# Antibody loop replacements against a DUF2922 protein

The target is a DUF2922 domain-containing protein from Ezakiella: MENRRLQLKFENEDSKAFSISLQDFKSGLTADNVKDAAGKILSSTILEYKGKPAKSLVGANVITIETSKLV

The starting Fv, with its heavy chain (HC) and light chain (LC) each numbered sequentially: VH: QVQLQQSGAELVKPGASVKLSCTPSGFTHTYPRIQWVKQRPEQGLEWIGRIYTSNGGAKYDPKFQGKATITADTSSNTAYLQLSSLTSEDTAVYYCASWGENDEGDSPRQYWGQGTTVTVSS VL: DIEMTQSPSSLGVSVGEKVTMSCKSSQNLSEPDLGINFLAWYQQKPGQSPKLLIYWVSMRASGVPDRFTGTGSGTDFTLTISSVKAEDLAVYYCQQLEGGILTFGAGTKLELK

Predicted structure:
């Protein structure tokens, strides 16, 4: 069973970094897809860190964990 | 413990103004974001606007432009909601709320004040 | 302006029933690349402040029981309570999170039959 998540790293207006994790992202996600969608997240004003709004996306990783049964 | 402390109930006359306060307590953040929500008796919730207490940047639902003024004091991180030219339509409970808790990163949290009742009575 | 329309305005239920309620948005709230929609659900019990229940359609806020589920995308959204408990009697509001002005729906009141 494949366990995967999309980690989005943001900085707030004080350049302090934080991350969120999502699991329902599409296959074949591109950097441009992520940048465009993160722009919508930032405009929604839902995210803040340490009292300051999220300002910019500074990283994105797809993390995949595979578990293989040997017995 | 994080909480939002709101000022006490107000009984005011039509045409007057009132200024409500909302003070964060126990926040680990330096400059919280504060939102204001109106609820008339036995009615639904109406989003008024929000302010970033760090820079005073405020945004309003257009139907509250001219009615509501949201300000903040950065030294205390207190947000204020001023309502002008009061009418019976302004009789409501006014809540403050803070969007977003980022210490854990994955689960936004909301903190709500207990509300301030404003009664406009002729 | 984004309008949010909730239905029904009230809903009578018995403890243990499954209930659904609807929220419709005048604008598309979807971000399909990341699998999120900019929609939240709130619960307000009598005499209490509102409480965030679900955000981005399906993400339960901390401490919210798993009997509460949100579904939908685009303009049509549903809150489901799989087996209603007496403490679930409240008004439920949806709220759009797109575009910086955070509009609420008019609410759905959940009451005992």
């Amino acid at each position: 069973m494949e366990n995967r998540r999309l980690q989005l790293k943001f900085e707030n207006e004080d350049s302090k970094a934080f991350s969120i994790s999502l699991q329902d992202f599409k296959s074949g996600l591109t950097a441009d897809n992520v940048k465009d969608a993160a722009g919508k997240i930032l405009s929604s004003t839902i995210l803040e860190y340490k009292g300051k709004p999220a300002k910019s996306l500074v990283g994105a990783n797809v993390i995949t964990i595979e578990t293989s049964k040997l017995v | 413990q994080v909480q939002l402390q709101q000022s006490g109930a107000e009984l005011v006359k039509p045409g007057a103004s009132v200024k409500l306060s909302c003070t964060p307590s126990g926040f680990t953040h330096t400059y919280p974001r504060i939102q204001w929500v109106k609820q008339r008796p036995e009615q639904g919730l109406e989003w008024i606007g929000r302010i970033y207490t760090s820079n005073g940047g405020a945004k309003y639902d257009p139907k509250f432009q001219g009615k509501a003024t949201i300000t903040a004091d950065t030294s205390s991180n207190t947000a204020y909601l001023q309502l002008s030219s009061l009418t019976s339509e302004d009789t409501a409970v006014y809540y403050c709320a803070s969007w977003g808790e980022n210490d854990e990163g994955d689960s936004p949290r909301q903190y709500w004040g207990q509300g301030t009742t404003v009664t406009v009575s002729s | 302006d984004i309008e949010m329309t909730q239905s029904p305005s009230s809903l009578g239920v018995s403890v243990g029933e499954k209930v659904t309620m609807s929220c419709k948005s005048s604008q598309n709230l979807s971000e399909p690349d990341l699998g999120i929609n900019f929609l939240a659900w709130y619960q307000q019990k009598p005499g209490q402040s509102p409480k965030l229940l679900i955000y981005w359609v399906s993400m339960r806020a901390s401490g919210v029981p798993d009997r509460f589920t949100g579904t939908g995308s685009g303009t049509d959204f549903t809150l489901t309570i799989s087996s209603v408990k007496a403490e679930d009697l409240a008004v439920y509001y949806c709220q759009q999170l797109e575009g910086g002005i955070l509009t609420f729906g008019a609410g759905t009141k959940l009451e005992l039959k």

All structures and binding changes here are computed predictions, not measurements.

## The HC loops and LC CDR1

HC G100 and N102 in CDR3 graze target E48 and K50, respectively. What do HC G100R and N102S do?

Predicted affinity holds steady, and the starting design remains the current lead. The arginine forms no salt bridge with target E48, and the serine finds no lasting contact.

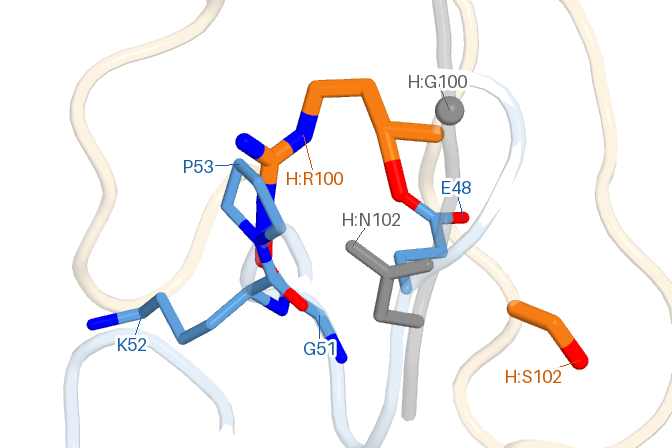
HC G100R and N102S with target E48, G51, K52 and P53; old side chains are gray, new ones orange and target residues blue. Dashes in these pictures mark polar contacts in a single prediction; the description keeps to bonds found in a majority of the models.

HC Y31 rests on target K52, HC D103 brushes target K50, and LC L34 lies against target L22, L29 and A37. How does a design with HC Y31I, HC D103I and LC L34G fare?

The modelled interface deteriorates, so the replacements are dropped. No reliable pose emerges. Removing leucine from a hydrophobic patch is a plausible cause, though its effect is not isolated.

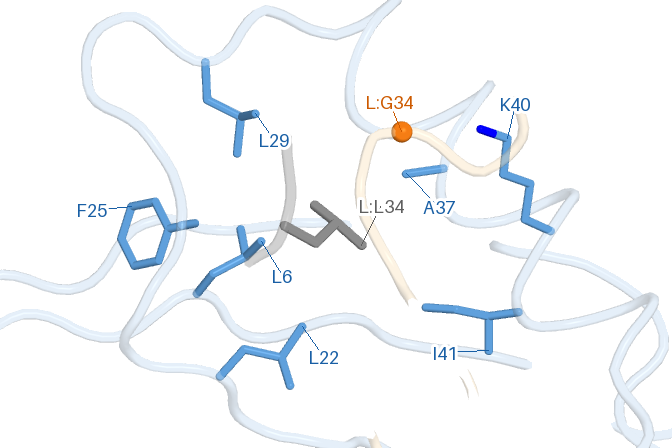
LC L34G, overlaid on the earlier pose, with target L22, L29, A37 and I41.

HC H29 touches target K50 and G51, while HC R33 hydrogen-bonds to the backbone of target T45 and I46 and pairs with target E48. What follows from HC H29F and R33F?

There is no predicted gain or loss. HC F29 makes no stable contact, but HC F33 meets target T45 and P53, so packing may offset the lost polar bonds.

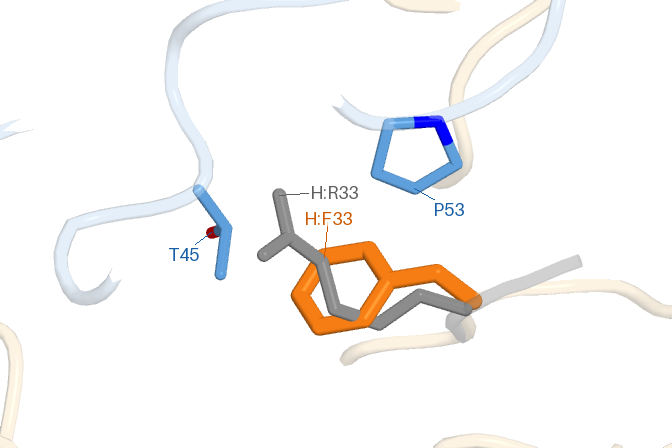
HC R33F with target T45 and P53.

LC E31 touches target A37 and forms a salt bridge with target K40. What if LC E31D joins HC H29F and Y31N, at the positions facing target K50 to K52?

The modelled interface is about as good as before. The shorter acid keeps both contacts, suggesting that either length serves. HC F29 touches target G51, and HC N31 only skims target E13.

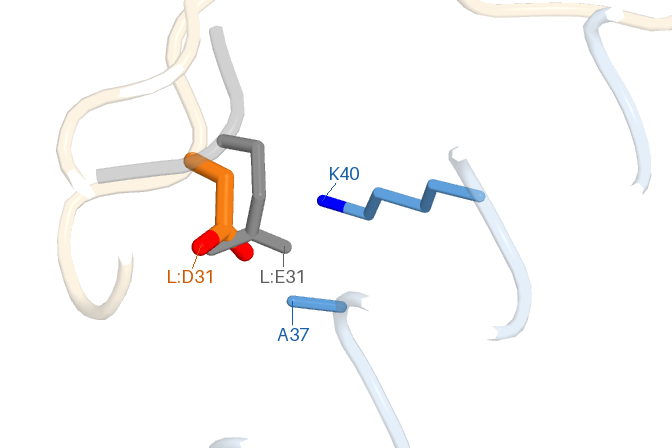
LC E31D with target A37 and K40.

HC R33 bonds to target T45, I46 and E48, whereas HC R50 has no regular target partner. What comes of HC R33L and R50H?

Predicted affinity is essentially unchanged. The leucine leans on target T45, which the histidine just reaches. Again, a nonpolar contact seems able to stand in for the bonds of HC R33.

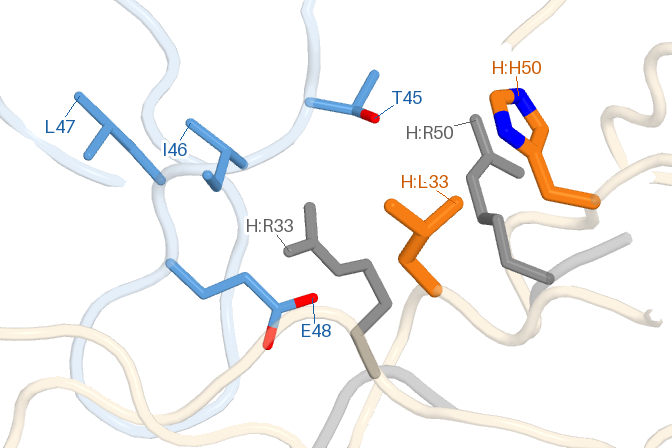
HC R33L and R50H with target T45 through E48.

HC H29 sits against target K50 and G51, and HC N102 grazes that lysine. Do HC H29F and N102D make a difference?

The modelled interface neither improves nor deteriorates. Neither new residue holds a target contact, which suggests that the old ones contribute little.

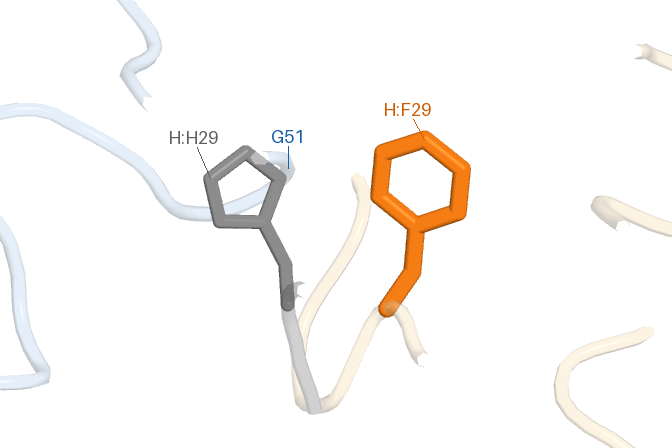
HC H29F with target G51.

LC D33 holds target K26 by a backbone hydrogen bond and a salt bridge, and also bonds to target N33. What happens when LC D33G comes with HC H29K, beside target K50, and LC G100Y, at a position without steady contact?

Predicted affinity decreases, and this design is set aside. The complex cannot be placed reliably. Losing the aspartate's bonds or loosening its loop could be responsible, as could either companion replacement.

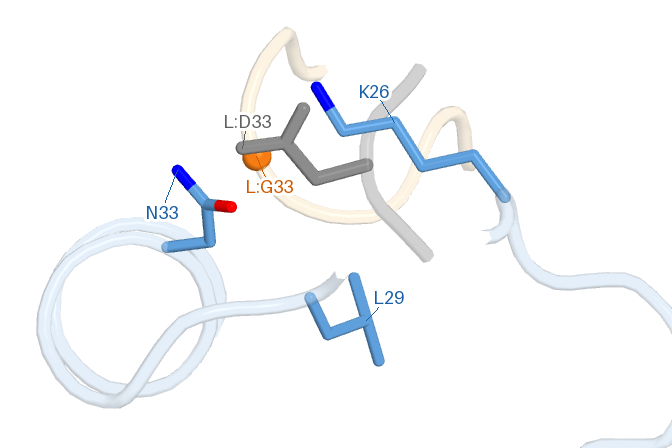
LC D33G with target K26, L29 and N33.

LC F38 lies against a target helix at K40, I41 and S44. How does LC F38Y fare together with HC H29F, beside target K50 and G51?

The result is a predicted loss, leaving the starting design as the current lead. HC H29F was tolerated in earlier combinations, so suspicion falls on the added hydroxyl in this setting, but the pose is too uncertain to show why.

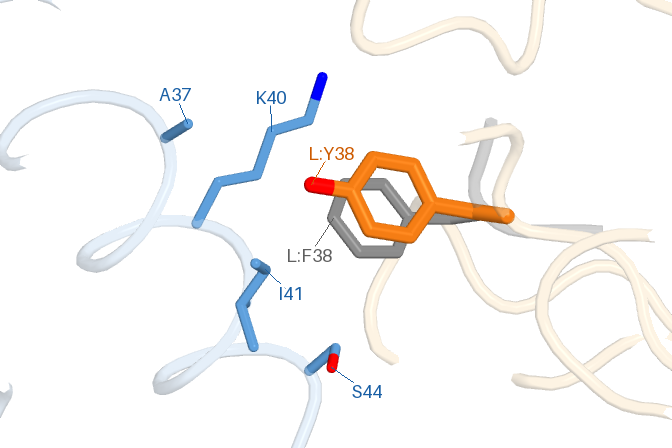
LC F38Y with target A37, K40, I41 and S44.

## Along the target loop from T45 to P53

HC P32 and D103 make only glancing contact with target G51 and K50, respectively. What do HC P32G and D103G bring?

Predicted affinity increases greatly, and this design becomes the current lead. HC G32 forms a backbone-to-backbone hydrogen bond with target G51, HC G103 skims target F18, S19 and Y49, and LC W56 picks up target I41. Proline lacks a backbone NH, while glycine supplies one and adds flexibility. That may let the loops fit closer, though the credit belongs to the pair.

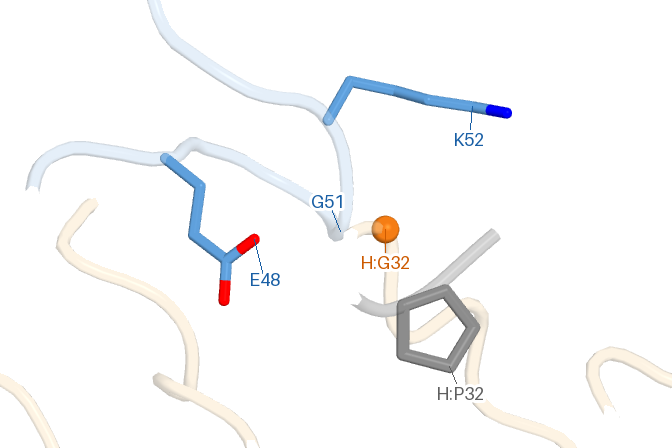
HC P32G with target E48, G51 and K52.

HC R33 now bonds to target T45, and HC N102 pairs its backbone with that of target E48. What is the effect of HC R33E and N102L?

The modelled interface deteriorates, and neither is kept. The leucine preserves the backbone bond, but the glutamate sits close to target E48, making charge repulsion the likely cause.

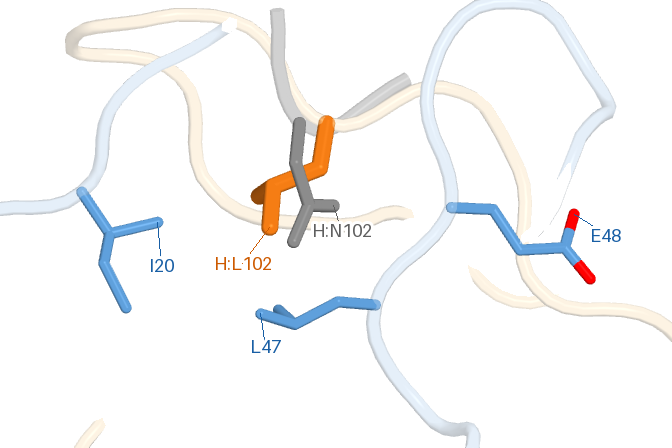
HC N102L with target I20, L47 and E48.

HC S54 hydrogen-bonds to target E13, and LC L97 scarcely reaches target S44 and I46. How do HC S54Y and LC L97F compare?

They give a predicted gain and enter the current lead. The tyrosine still bonds to target E13 while covering target K52 and P53, and the phenylalanine settles on target I46. HC E101 also gains contacts with target Y49 and K50. The larger rings probably fill spare room, though neither is tested alone.

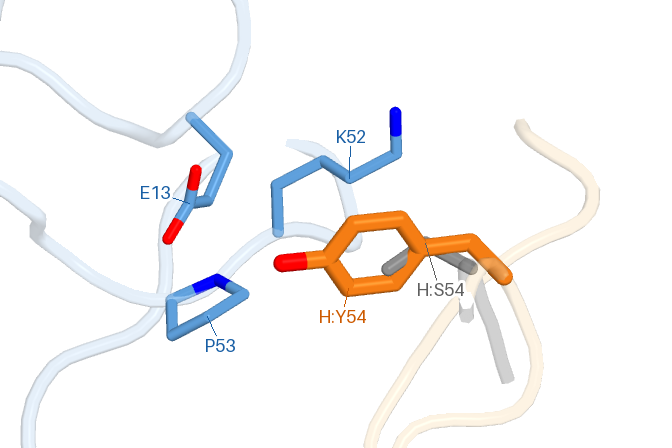
HC S54Y with target E13, K52 and P53.

## HC CDR3 and the CDR1 loops

HC E101 lies against target Y49 and K50, bonding to the latter's backbone, and LC G35 brushes target D24 and F25. What do HC E101L and LC G35N change?

Predicted affinity stays level, so the current lead stands. The HC L101 backbone bonds to target I46 and E48, and LC N35 bonds to target D24. Losses elsewhere may cancel these additions, including the salt bridge from HC R33 to target E48 and the bond from HC Y54 to target E13.

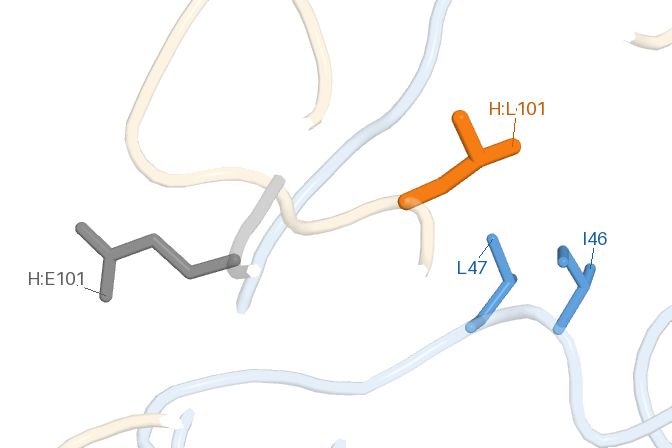
HC E101L with target I46 and L47.

HC Y31 now grazes target E48 and G51, while LC D33 forms a salt bridge with target K26 and touches target L29 and N33. What results from HC Y31T and LC D33Y?

Predicted affinity decreases, and both are discarded. The threonine keeps the faint contacts, and the tyrosine retains the backbone bond to target K26 but loses the salt bridge. That may matter in this particular design, although the two effects cannot be separated.

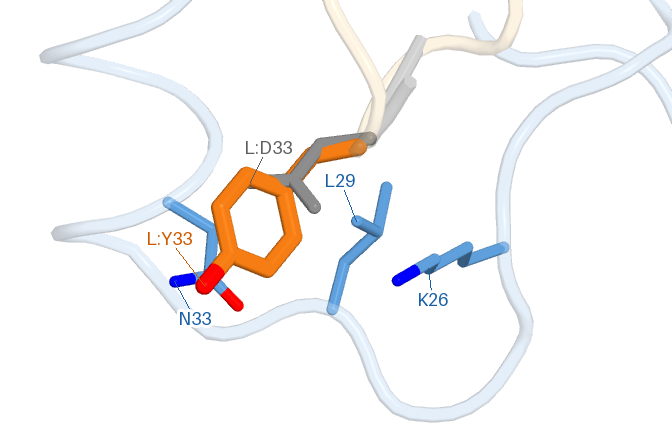
LC D33Y with target K26, L29 and N33.

HC R33 engages target T45 and E48, HC E101 meets target Y49 and K50, and LC V57 has no stable target contact. How does a design with HC R33N, HC E101L and LC V57G do?

The modelled interface improves, and all three pass into the current lead. HC N33 hydrogen-bonds to target E48, while backbone bonds join HC L101 to target I46 and E48, and HC T30 to target G51. HC E101L brought no net benefit with its earlier partner, so the combination may be what suits this loop.

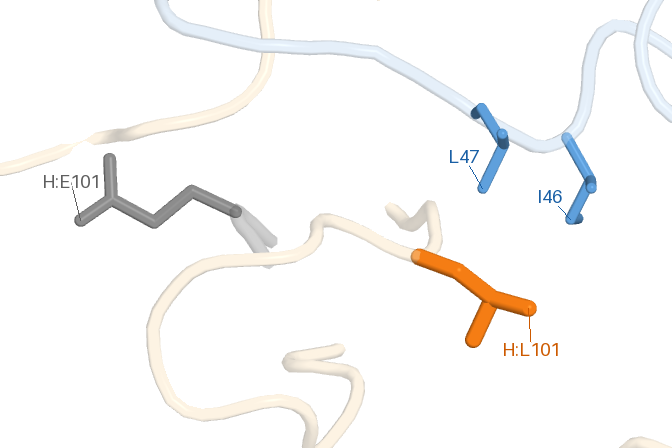
HC E101L with target I46 and L47.

LC D33 still pairs with target K26, and LC G99 skims target S43 and S44. What do LC D33Y and G99S do here?

Predicted affinity barely moves, and the current lead is retained. The tyrosine keeps the backbone bond and lies against target K26, L29 and N33, while the serine has no lasting contact. Ring packing may compensate for the lost salt bridges, both here and between LC E31 and target K40.

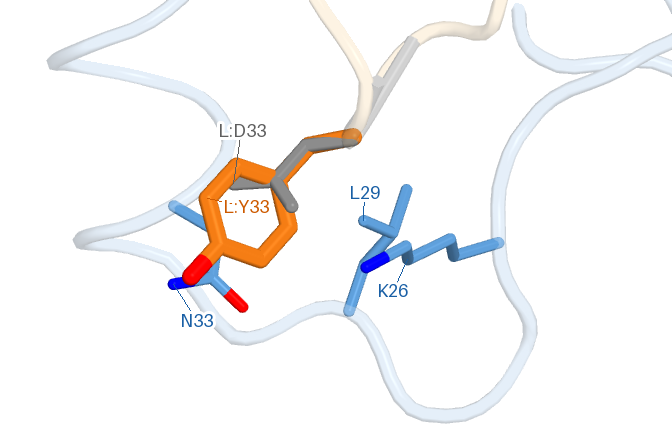
LC D33Y with target K26, L29 and N33.

With LC D33 on target K26 and N33, and LC F38 on target K40, I41 and S44, what follows from LC D33Y and F38Y?

No predicted gain or loss appears, and neither is adopted. LC Y33 hydrogen-bonds to target N33, and LC Y38 to the backbone of target I41, perhaps balancing the lost salt bridges to target K26 and K40. Tolerance of LC F38Y seems to depend on the surrounding design.

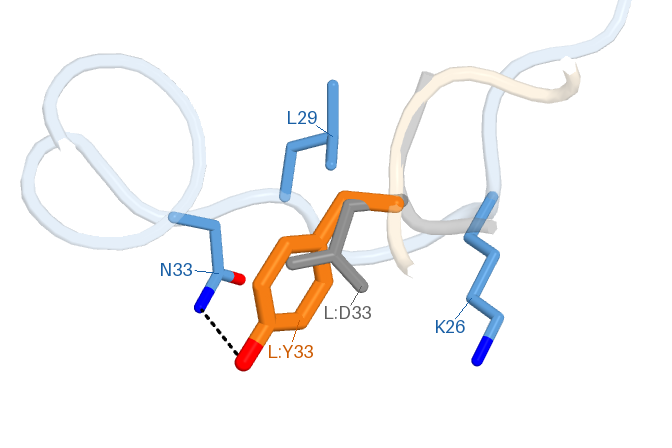
LC D33Y with target K26, L29 and N33.

HC Y31 now rests on target E48, which HC N102 only brushes. What comes of HC Y31T and N102D?

The modelled interface holds level, so the current lead stays. The threonine loses contact and HC T30 gives up its bond to target G51. New packing by HC D102 on target Y49, and HC W99 on target I46, may make up the difference.

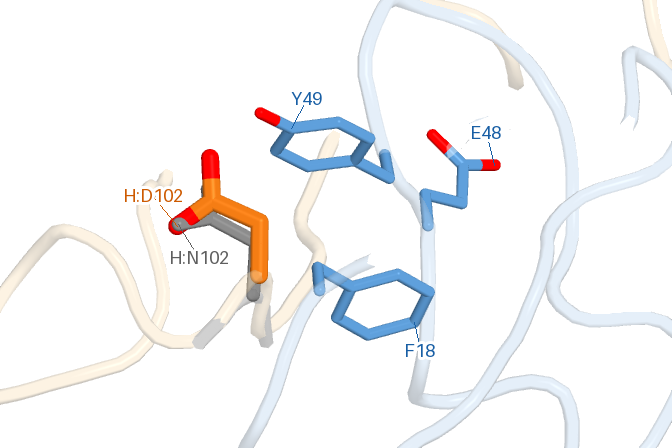
HC N102D with target F18, E48 and Y49.

## The whole interface

The best design carries HC P32G, R33N, S54Y, E101L and D103G, with LC V57G and L97F. It shows a large predicted gain over the start and a confidently modelled interface.

Its sequence is: VH: QVQLQQSGAELVKPGASVKLSCTPSGFTHTYGNIQWVKQRPEQGLEWIGRIYTYNGGAKYDPKFQGKATITADTSSNTAYLQLSSLTSEDTAVYYCASWGLNGEGDSPRQYWGQGTTVTVSS VL: DIEMTQSPSSLGVSVGEKVTMSCKSSQNLSEPDLGINFLAWYQQKPGQSPKLLIYWGSMRASGVPDRFTGTGSGTDFTLTISSVKAEDLAVYYCQQFEGGILTFGAGTKLELK

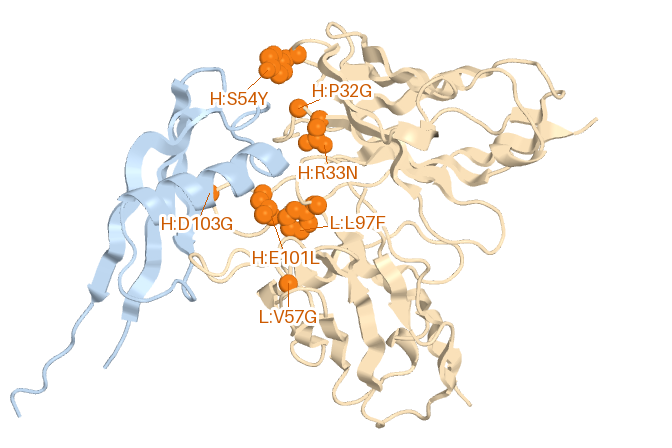
The final complex, with the target pale blue, the binder pale orange and the replaced side chains as orange spheres.

The predictions favor HC loops that make backbone hydrogen bonds to target I46, E48 and G51. Glycines at HC 32 and 103 together bring the largest predicted gain, and HC T30 and L101 supply further backbone bonds. HC 33 accepts several kinds of side chain, with neutral, polar asparagine in the best design. Aromatic rings at HC 54 and LC 97 are favored as a pair, covering target K52, P53 and I46.

On the LC side, hydrophobic L34, I36, F38 and W56 cover the patch around target L22, A37, I41 and I46. Acidic LC E31 and D33 meet target K40 and K26, although some designs lose these salt bridges at no predicted cost. The predictions argue against an acid at HC 33, beside target E48, and against glycine at LC 33 or 34, with the caution that each was tested only alongside other replacements.